A tryptophan on a strand, the only one in the target sequence, marks this binding site on a DUF4222 domain-containing protein from Salmonella enterica. Nearby lie polar loops and a helix that mixes hydrophobic side chains with glutamates.

The target sequence is: MFSLVQRGQLYADDNGWPVTVYDCSVCRVVCRREDGRLRSVPIREFSHRFERLEHQEYRQIKAEMEQEKHLKTLRALRGSEYEKQSRGFA

The starting minibinder, of 94 residues, is: SEVERVVRLLDELENALKREFDREGTQNALMATVFARFMRRKLARARSREDKLRLLRHILFVARRWRKMFAGDPEVVRVIDRIIRLVERILRAN

Predicted complex (target, then binder):
Amino acid sequence: MFSLVQRGQLYADDNGWPVTVYDCSVCRVVCRREDGRLRSVPIREFSHRFERLEHQEYRQIKAEMEQEKHLKTLRALRGSEYEKQSRGFA
Amino acid sequence: SEVERVVRLLDELENALKREFDREGTQNALMATVFARFMRRKLARARSREDKLRLLRHILFVARRWRKMFAGDPEVVRVIDRIIRLVERILRAN
């Protein structure tokens, strides 16, 4: 019984890559990678090797990385120490 | 403790992967950075010994795959090898 695996759920696959459950049957889970490619995985292998990702946490981590990249660019452009001091309201 | 050391190594791995991404721009480096952070946080918040061991087994499986994937980056491989050695020792002892 596989009521925990549902279409639309996000998992990390056996490489750690995010995949979305596209379809599932009694014996297989079909996953969709972010590039759109489909992968069919036996349910037993899926249950043992894939890790559930919560959508909110995944989005938060990606947002954190975009922010870190943005701040790194700003520091490279102008040595941004004074910007941290000048953001007293925010 | 031993889990804290793995957490610190995952942080080092994340930083090494970010540097590879800065140099090479590959999607593999970006995706691996995301997953390293996710697993570091999940391992750090795991409450039971059994959950920690389950996560360590998953980390080991992925690290071995990443060792091949990032074979061209000595800094990344060095951190991966430290992770593999430490996790293997923990799992052998438990």

The binder's second helix lies against the target's Trp17, Ile61 and Met65, its third meets the loops around Asn15 and Glu51, and its first adds salt bridges. All structures and binding outcomes here are computational estimates, and none has been measured. Each mutant is made from, and compared with, the template, meaning the best design so far.

What happens with lysine in place of Phe38, on the binder's second helix?

Result: Predicted binding is greatly reduced. Phe38 rests against the target's Leu53, Glu57 and Ile61, whereas the mutant cannot be placed reliably. Lysine might seem a partner for Glu57, but it probably cannot replace a ring against the hydrophobic neighbours.

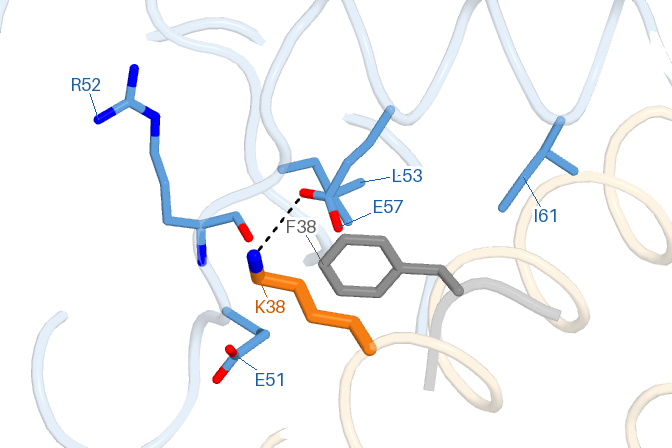
Lysine (orange) in place of Phe38 (gray), with target residues in blue, including Leu53, Glu57 and Ile61. Here and below, any dashes link polar atoms that lie close in one sampled model; the text follows the consensus of the predictions, so the two can differ.

How does the same helix take methionine in place of Val34 and valine in place of Lys42?

Result: The pair is predicted to weaken binding sharply. Val34 nestles among the target's Tyr58, Ile61, Lys62 and Met65, and Lys42 forms a salt bridge with target Glu51. With no dependable model of this complex, crowding and the lost charge both remain possible causes.

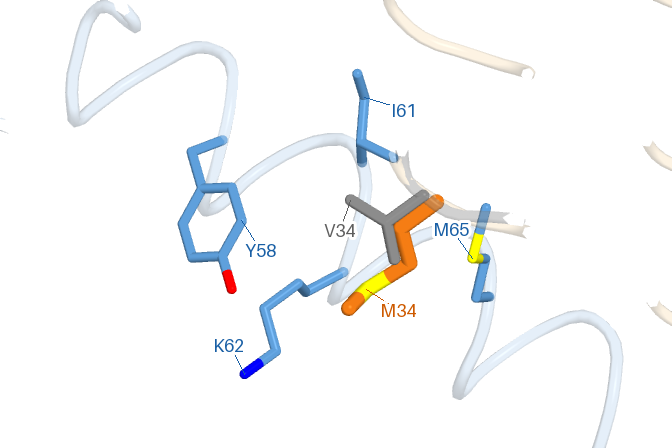
Methionine in place of Val34, overlaid on the template's pose, beside target Tyr58, Ile61, Lys62 and Met65.

What about leucine in place of Val34, with aspartate in place of Leu55 on the third helix?

Result: Predicted binding falls steeply, and the mutant's position is again uncertain. Leu55 lies against target Glu51, so aspartate may bring like charges together, while leucine may overfill valine's space beside target Ile61. Either could be responsible.

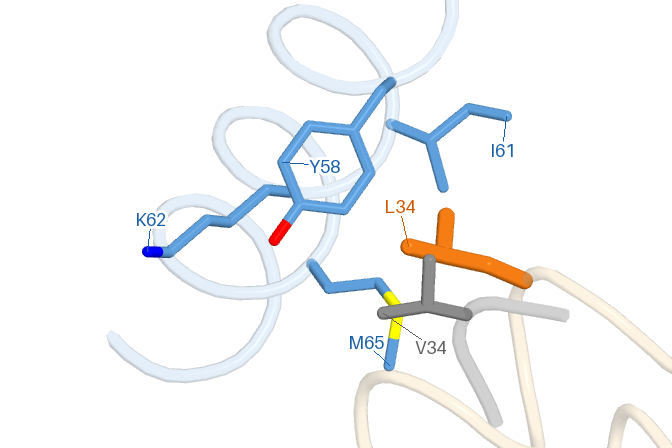
Leucine in place of Val34, with target Tyr58, Ile61, Lys62 and Met65.

What follows from methionine in place of Trp66 and tyrosine in place of Met69, both on the third helix?

Result: Predicted binding is reduced. Trp66 donates a hydrogen bond to the backbone of target Asn15, which methionine's side chain cannot do. Met69 only grazes the target, and neither new residue holds a lasting contact. The missing bond is a plausible cause, though the changes are not separated.

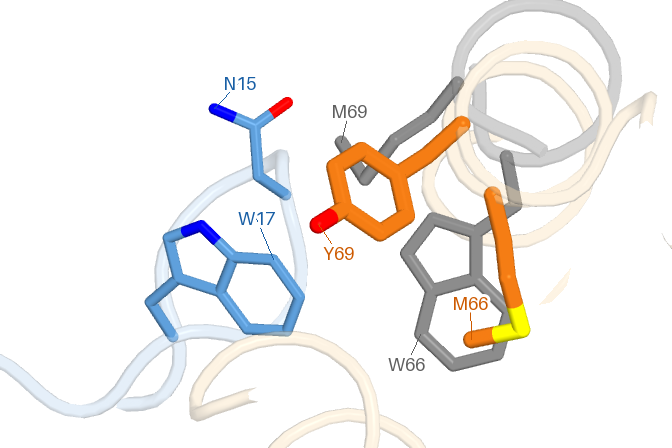
Methionine in place of Trp66 and tyrosine in place of Met69, near target Asn15 and Trp17.

How does a mutant fare with tryptophan in place of Phe38 and glutamate in place of Met69?

Result: These changes are predicted to strengthen binding, and both enter the template. Trp38 keeps phenylalanine's partners, reaches target Glu51 and hydrogen-bonds to target Glu57, as suits a large ring bearing an NH group. Glu69 makes no steady contact. Elsewhere, binder Asp22 switches from target Lys72 to Arg75. The contacts point to tryptophan, but the gain belongs to the pair.

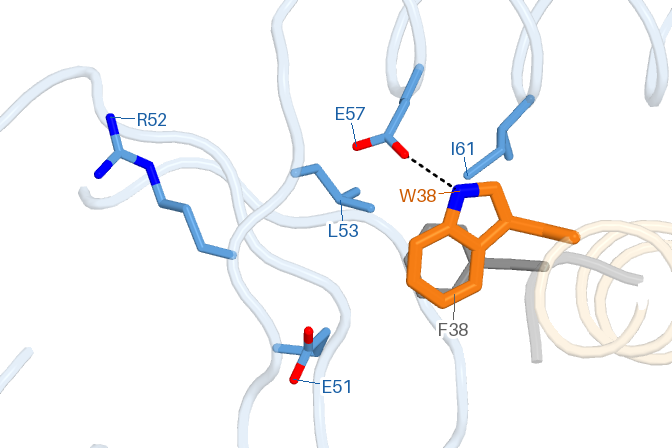
Tryptophan in place of Phe38, among target Glu51, Leu53, Glu57 and Ile61.

What does lysine in place of Arg37 do on the second helix?

Result: Predicted binding is essentially unchanged, and arginine stays. Arg37 bridges to the target's Glu64 and Glu68, while lysine merely brushes Glu64. Those salt bridges may add little, or new contacts from binder Phe21 and His58 may compensate.

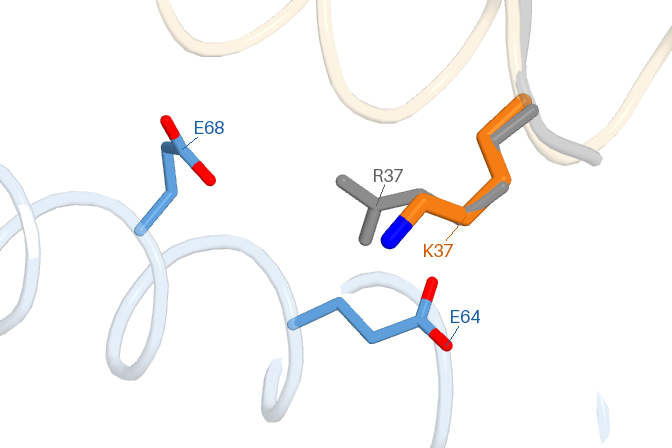
Lysine in place of Arg37, with target Glu64 and Glu68.

What comes of asparagine in place of Met31 on the second helix, with serine in place of Trp66?

Result: Together they are predicted to weaken binding. Met31 covers the target's Gly16 and Trp17, but the smaller, polar asparagine reaches only Trp17. Serine loses the backbone bond to target Asn15. Either loss could matter.

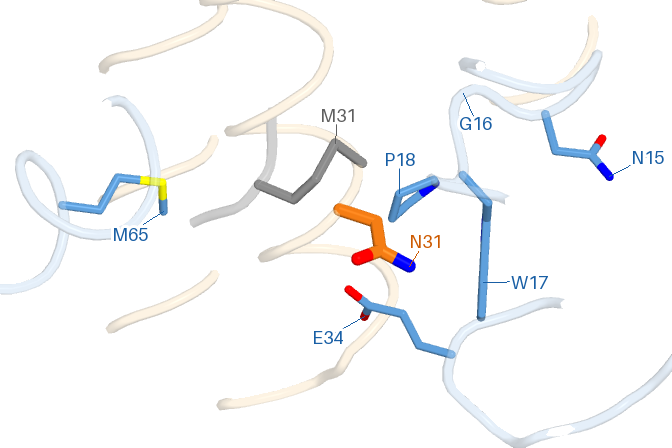
Asparagine in place of Met31, near target Gly16, Trp17 and Pro18.

And leucine in place of Met31, alone?

Result: Predicted binding is improved, and Leu31 joins the template. Leucine keeps target Trp17 and exchanges Gly16 for Pro18 and Met65, while binder Phe35 gains target Ile61. The branched hydrophobic side chain seems to fit well between the target's strand and helix.

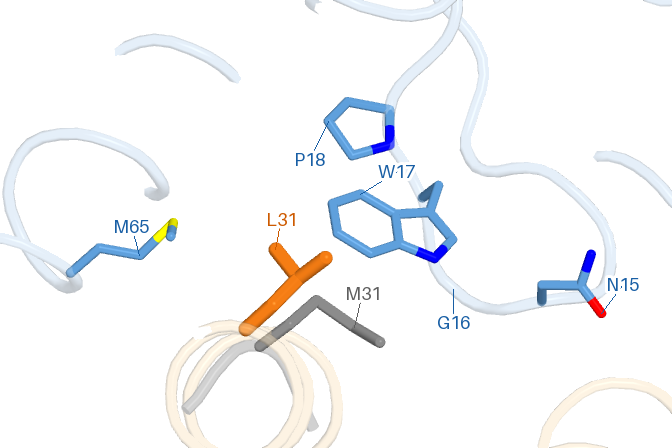
Leucine in place of Met31, with target Trp17, Pro18 and Met65.

What is the effect of serine in place of Arg65, on the third helix?

Result: This change is predicted to strengthen binding and is carried forward. In the template, Arg65 simply leans on target Asn15. Serine keeps that contact and adds a hydrogen bond, suggesting that a short hydroxyl group suits this loop better than a long, flexible charged chain.

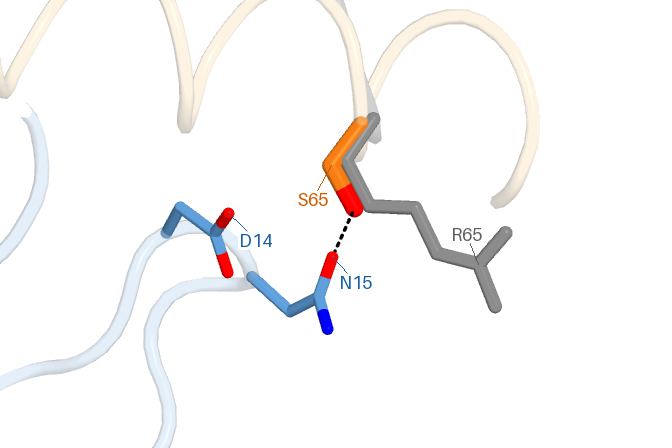
Serine in place of Arg65, beside target Asp14 and Asn15.

Where do tyrosine in place of Phe21, on the first helix, and methionine in place of Leu31 lead?

Result: Predicted binding stays about level, and neither is kept. Tyrosine lies along the target's Lys69 and Lys72 as phenylalanine does, and here methionine retains all of leucine's partners. That preserved packing may explain the tie, despite leucine's earlier advantage.

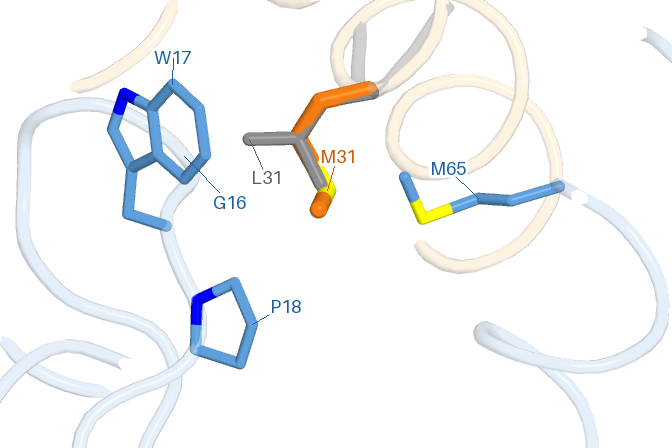
Methionine in place of Leu31, with target Gly16, Trp17, Pro18 and Met65.

How does histidine in place of Trp38 compare?

Result: There is little difference in predicted binding, so Trp38 remains. Histidine holds the target's Leu53, Glu57 and Ile61 but gives up Ala12, Glu51 and the hydrogen bond. A ring may be the main requirement, although new bonds from binder His58 to the target's backbone could offset the losses.

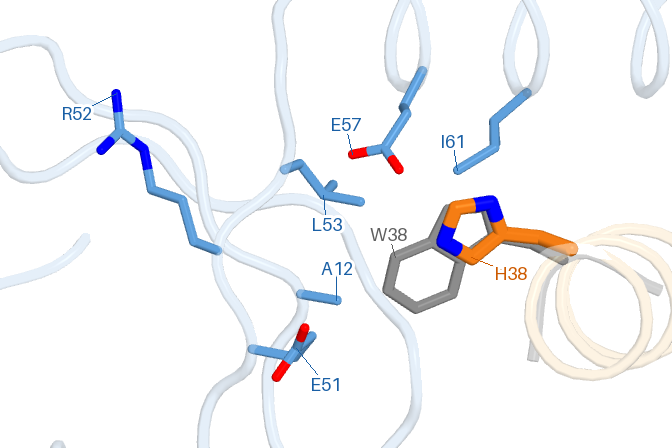
Histidine in place of Trp38, among target Ala12, Glu51, Leu53, Glu57 and Ile61.

What should we expect from arginine in place of Gln27, on the second helix?

Result: Predicted binding is about the same, and the template stands. Gln27 scarcely reaches target Met65. Arginine forms a salt bridge with target Glu34 but also approaches target Lys62, so attraction and repulsion may cancel.

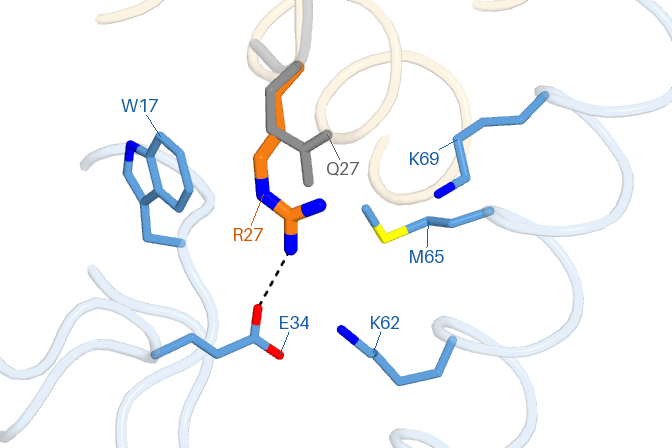
Arginine in place of Gln27, near target Glu34, Lys62 and Met65.

What if we put tryptophan in place of Val34?

Result: Predicted binding is much reduced. In this template, valine sits against the target's Ile61, Glu64 and Met65. Tryptophan extends to Pro18 and Leu53, but binder Leu30 loses target Glu68 and Lys69, and binder Asp22 loses its salt bridge. The bulky ring probably levers the binder away from that stretch of helix.

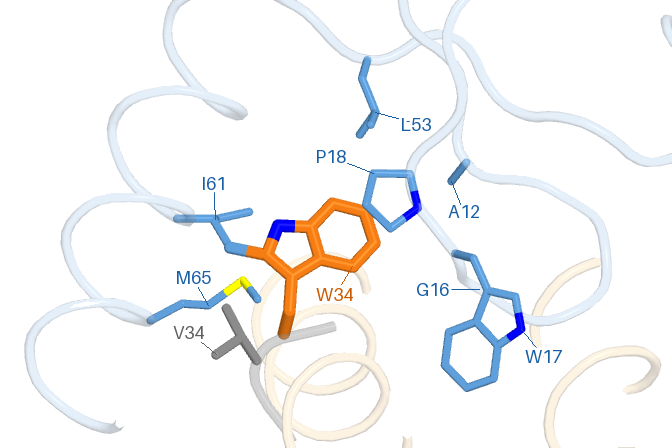
Tryptophan in place of Val34, with target Pro18, Leu53, Ile61 and Met65.

How do glutamate in place of Gln27 and methionine in place of Leu31 work out?

Result: The combination is predicted to weaken binding. Glutamate finds no stable partner, and methionine slips from the target's Pro18 and Met65 toward Gly16, keeping Trp17. Poorer packing may contribute, but methionine is tolerated alongside Tyr21, so glutamate may share responsibility.

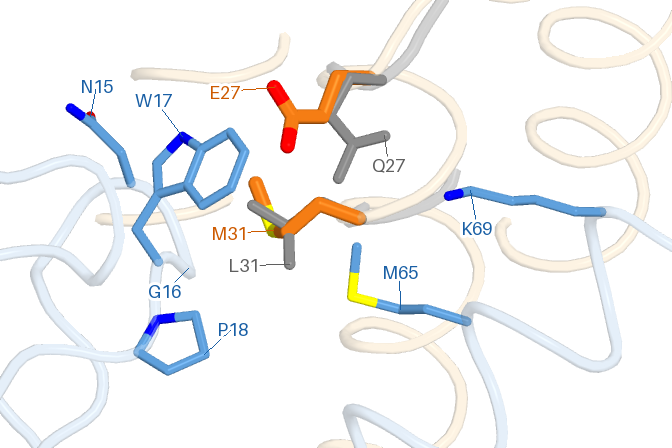
Glutamate in place of Gln27 and methionine in place of Leu31, near target Trp17, Pro18 and Met65.

What does tryptophan in place of Gln27 bring?

Result: Predicted binding holds roughly steady, and glutamine is retained. The ring settles against target Met65, which glutamine hardly meets, yet extra contact at this edge apparently counts for little.

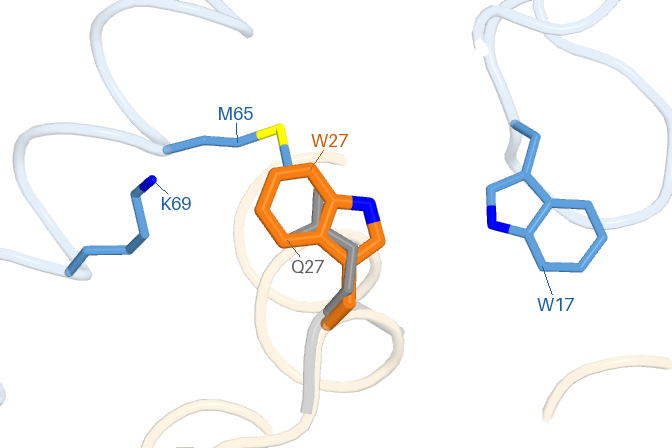
Tryptophan in place of Gln27, with target Trp17, Met65 and Lys69.

How does the interface respond to tyrosine in place of Lys42?

Result: Predicted binding is sharply reduced. In the template, Lys42 touches target Glu51, hydrogen-bonds to the backbone of Arg52 and pairs with Glu57. Tyrosine meets target Leu53 and bonds to Glu57, but carries no charge. Binder Trp38 also shifts from the target's Ala12, Glu51 and Leu53 toward Gln60 and Glu64. Both the lost charge and the displaced neighbour probably contribute.

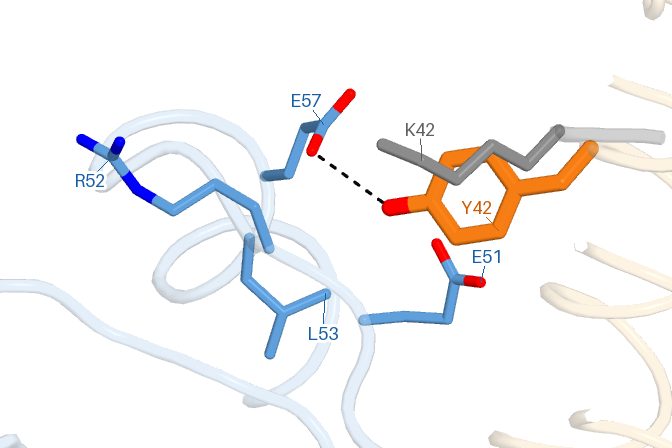
Tyrosine in place of Lys42, beside target Glu51, Arg52, Leu53 and Glu57.

The best design overall carries Leu31, Trp38, Ser65 and Glu69, and its predicted binding is greatly improved over the start, with a confidently modelled interface.

Its sequence is: SEVERVVRLLDELENALKREFDREGTQNALLATVFARWMRRKLARARSREDKLRLLRHILFVARSWRKEFAGDPEVVRVIDRIIRLVERILRAN

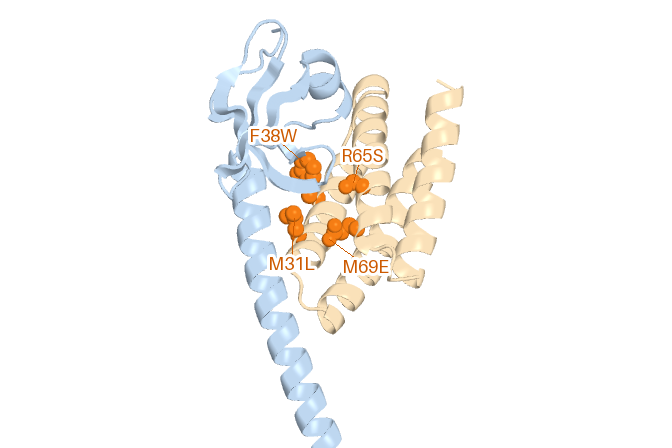
The final complex, with the target pale blue, the binder pale orange and side chains that differ from the start as orange spheres.

What, then, does this target want from a binder? The predictions favor a closely fitted second helix: leucine at position 31 against the target's Trp17, Pro18 and Met65, a small valine at 34 beside Ile61, a ring such as tryptophan or histidine at 38 over Leu53 and Glu57, and lysine at 42 near the glutamates. On the third helix they favor serine at 65 and, less certainly, tryptophan at 66, both hydrogen-bonding to target Asn15.

They disfavor bulk at binder position 34, lysine at 38 and tyrosine at 42. Paired changes also cast doubt on a polar residue at 31 and an acid at 55. The single changes at 27 and 37 make little predicted difference, so fit at the centre of this site appears to matter more than added contacts around its rim.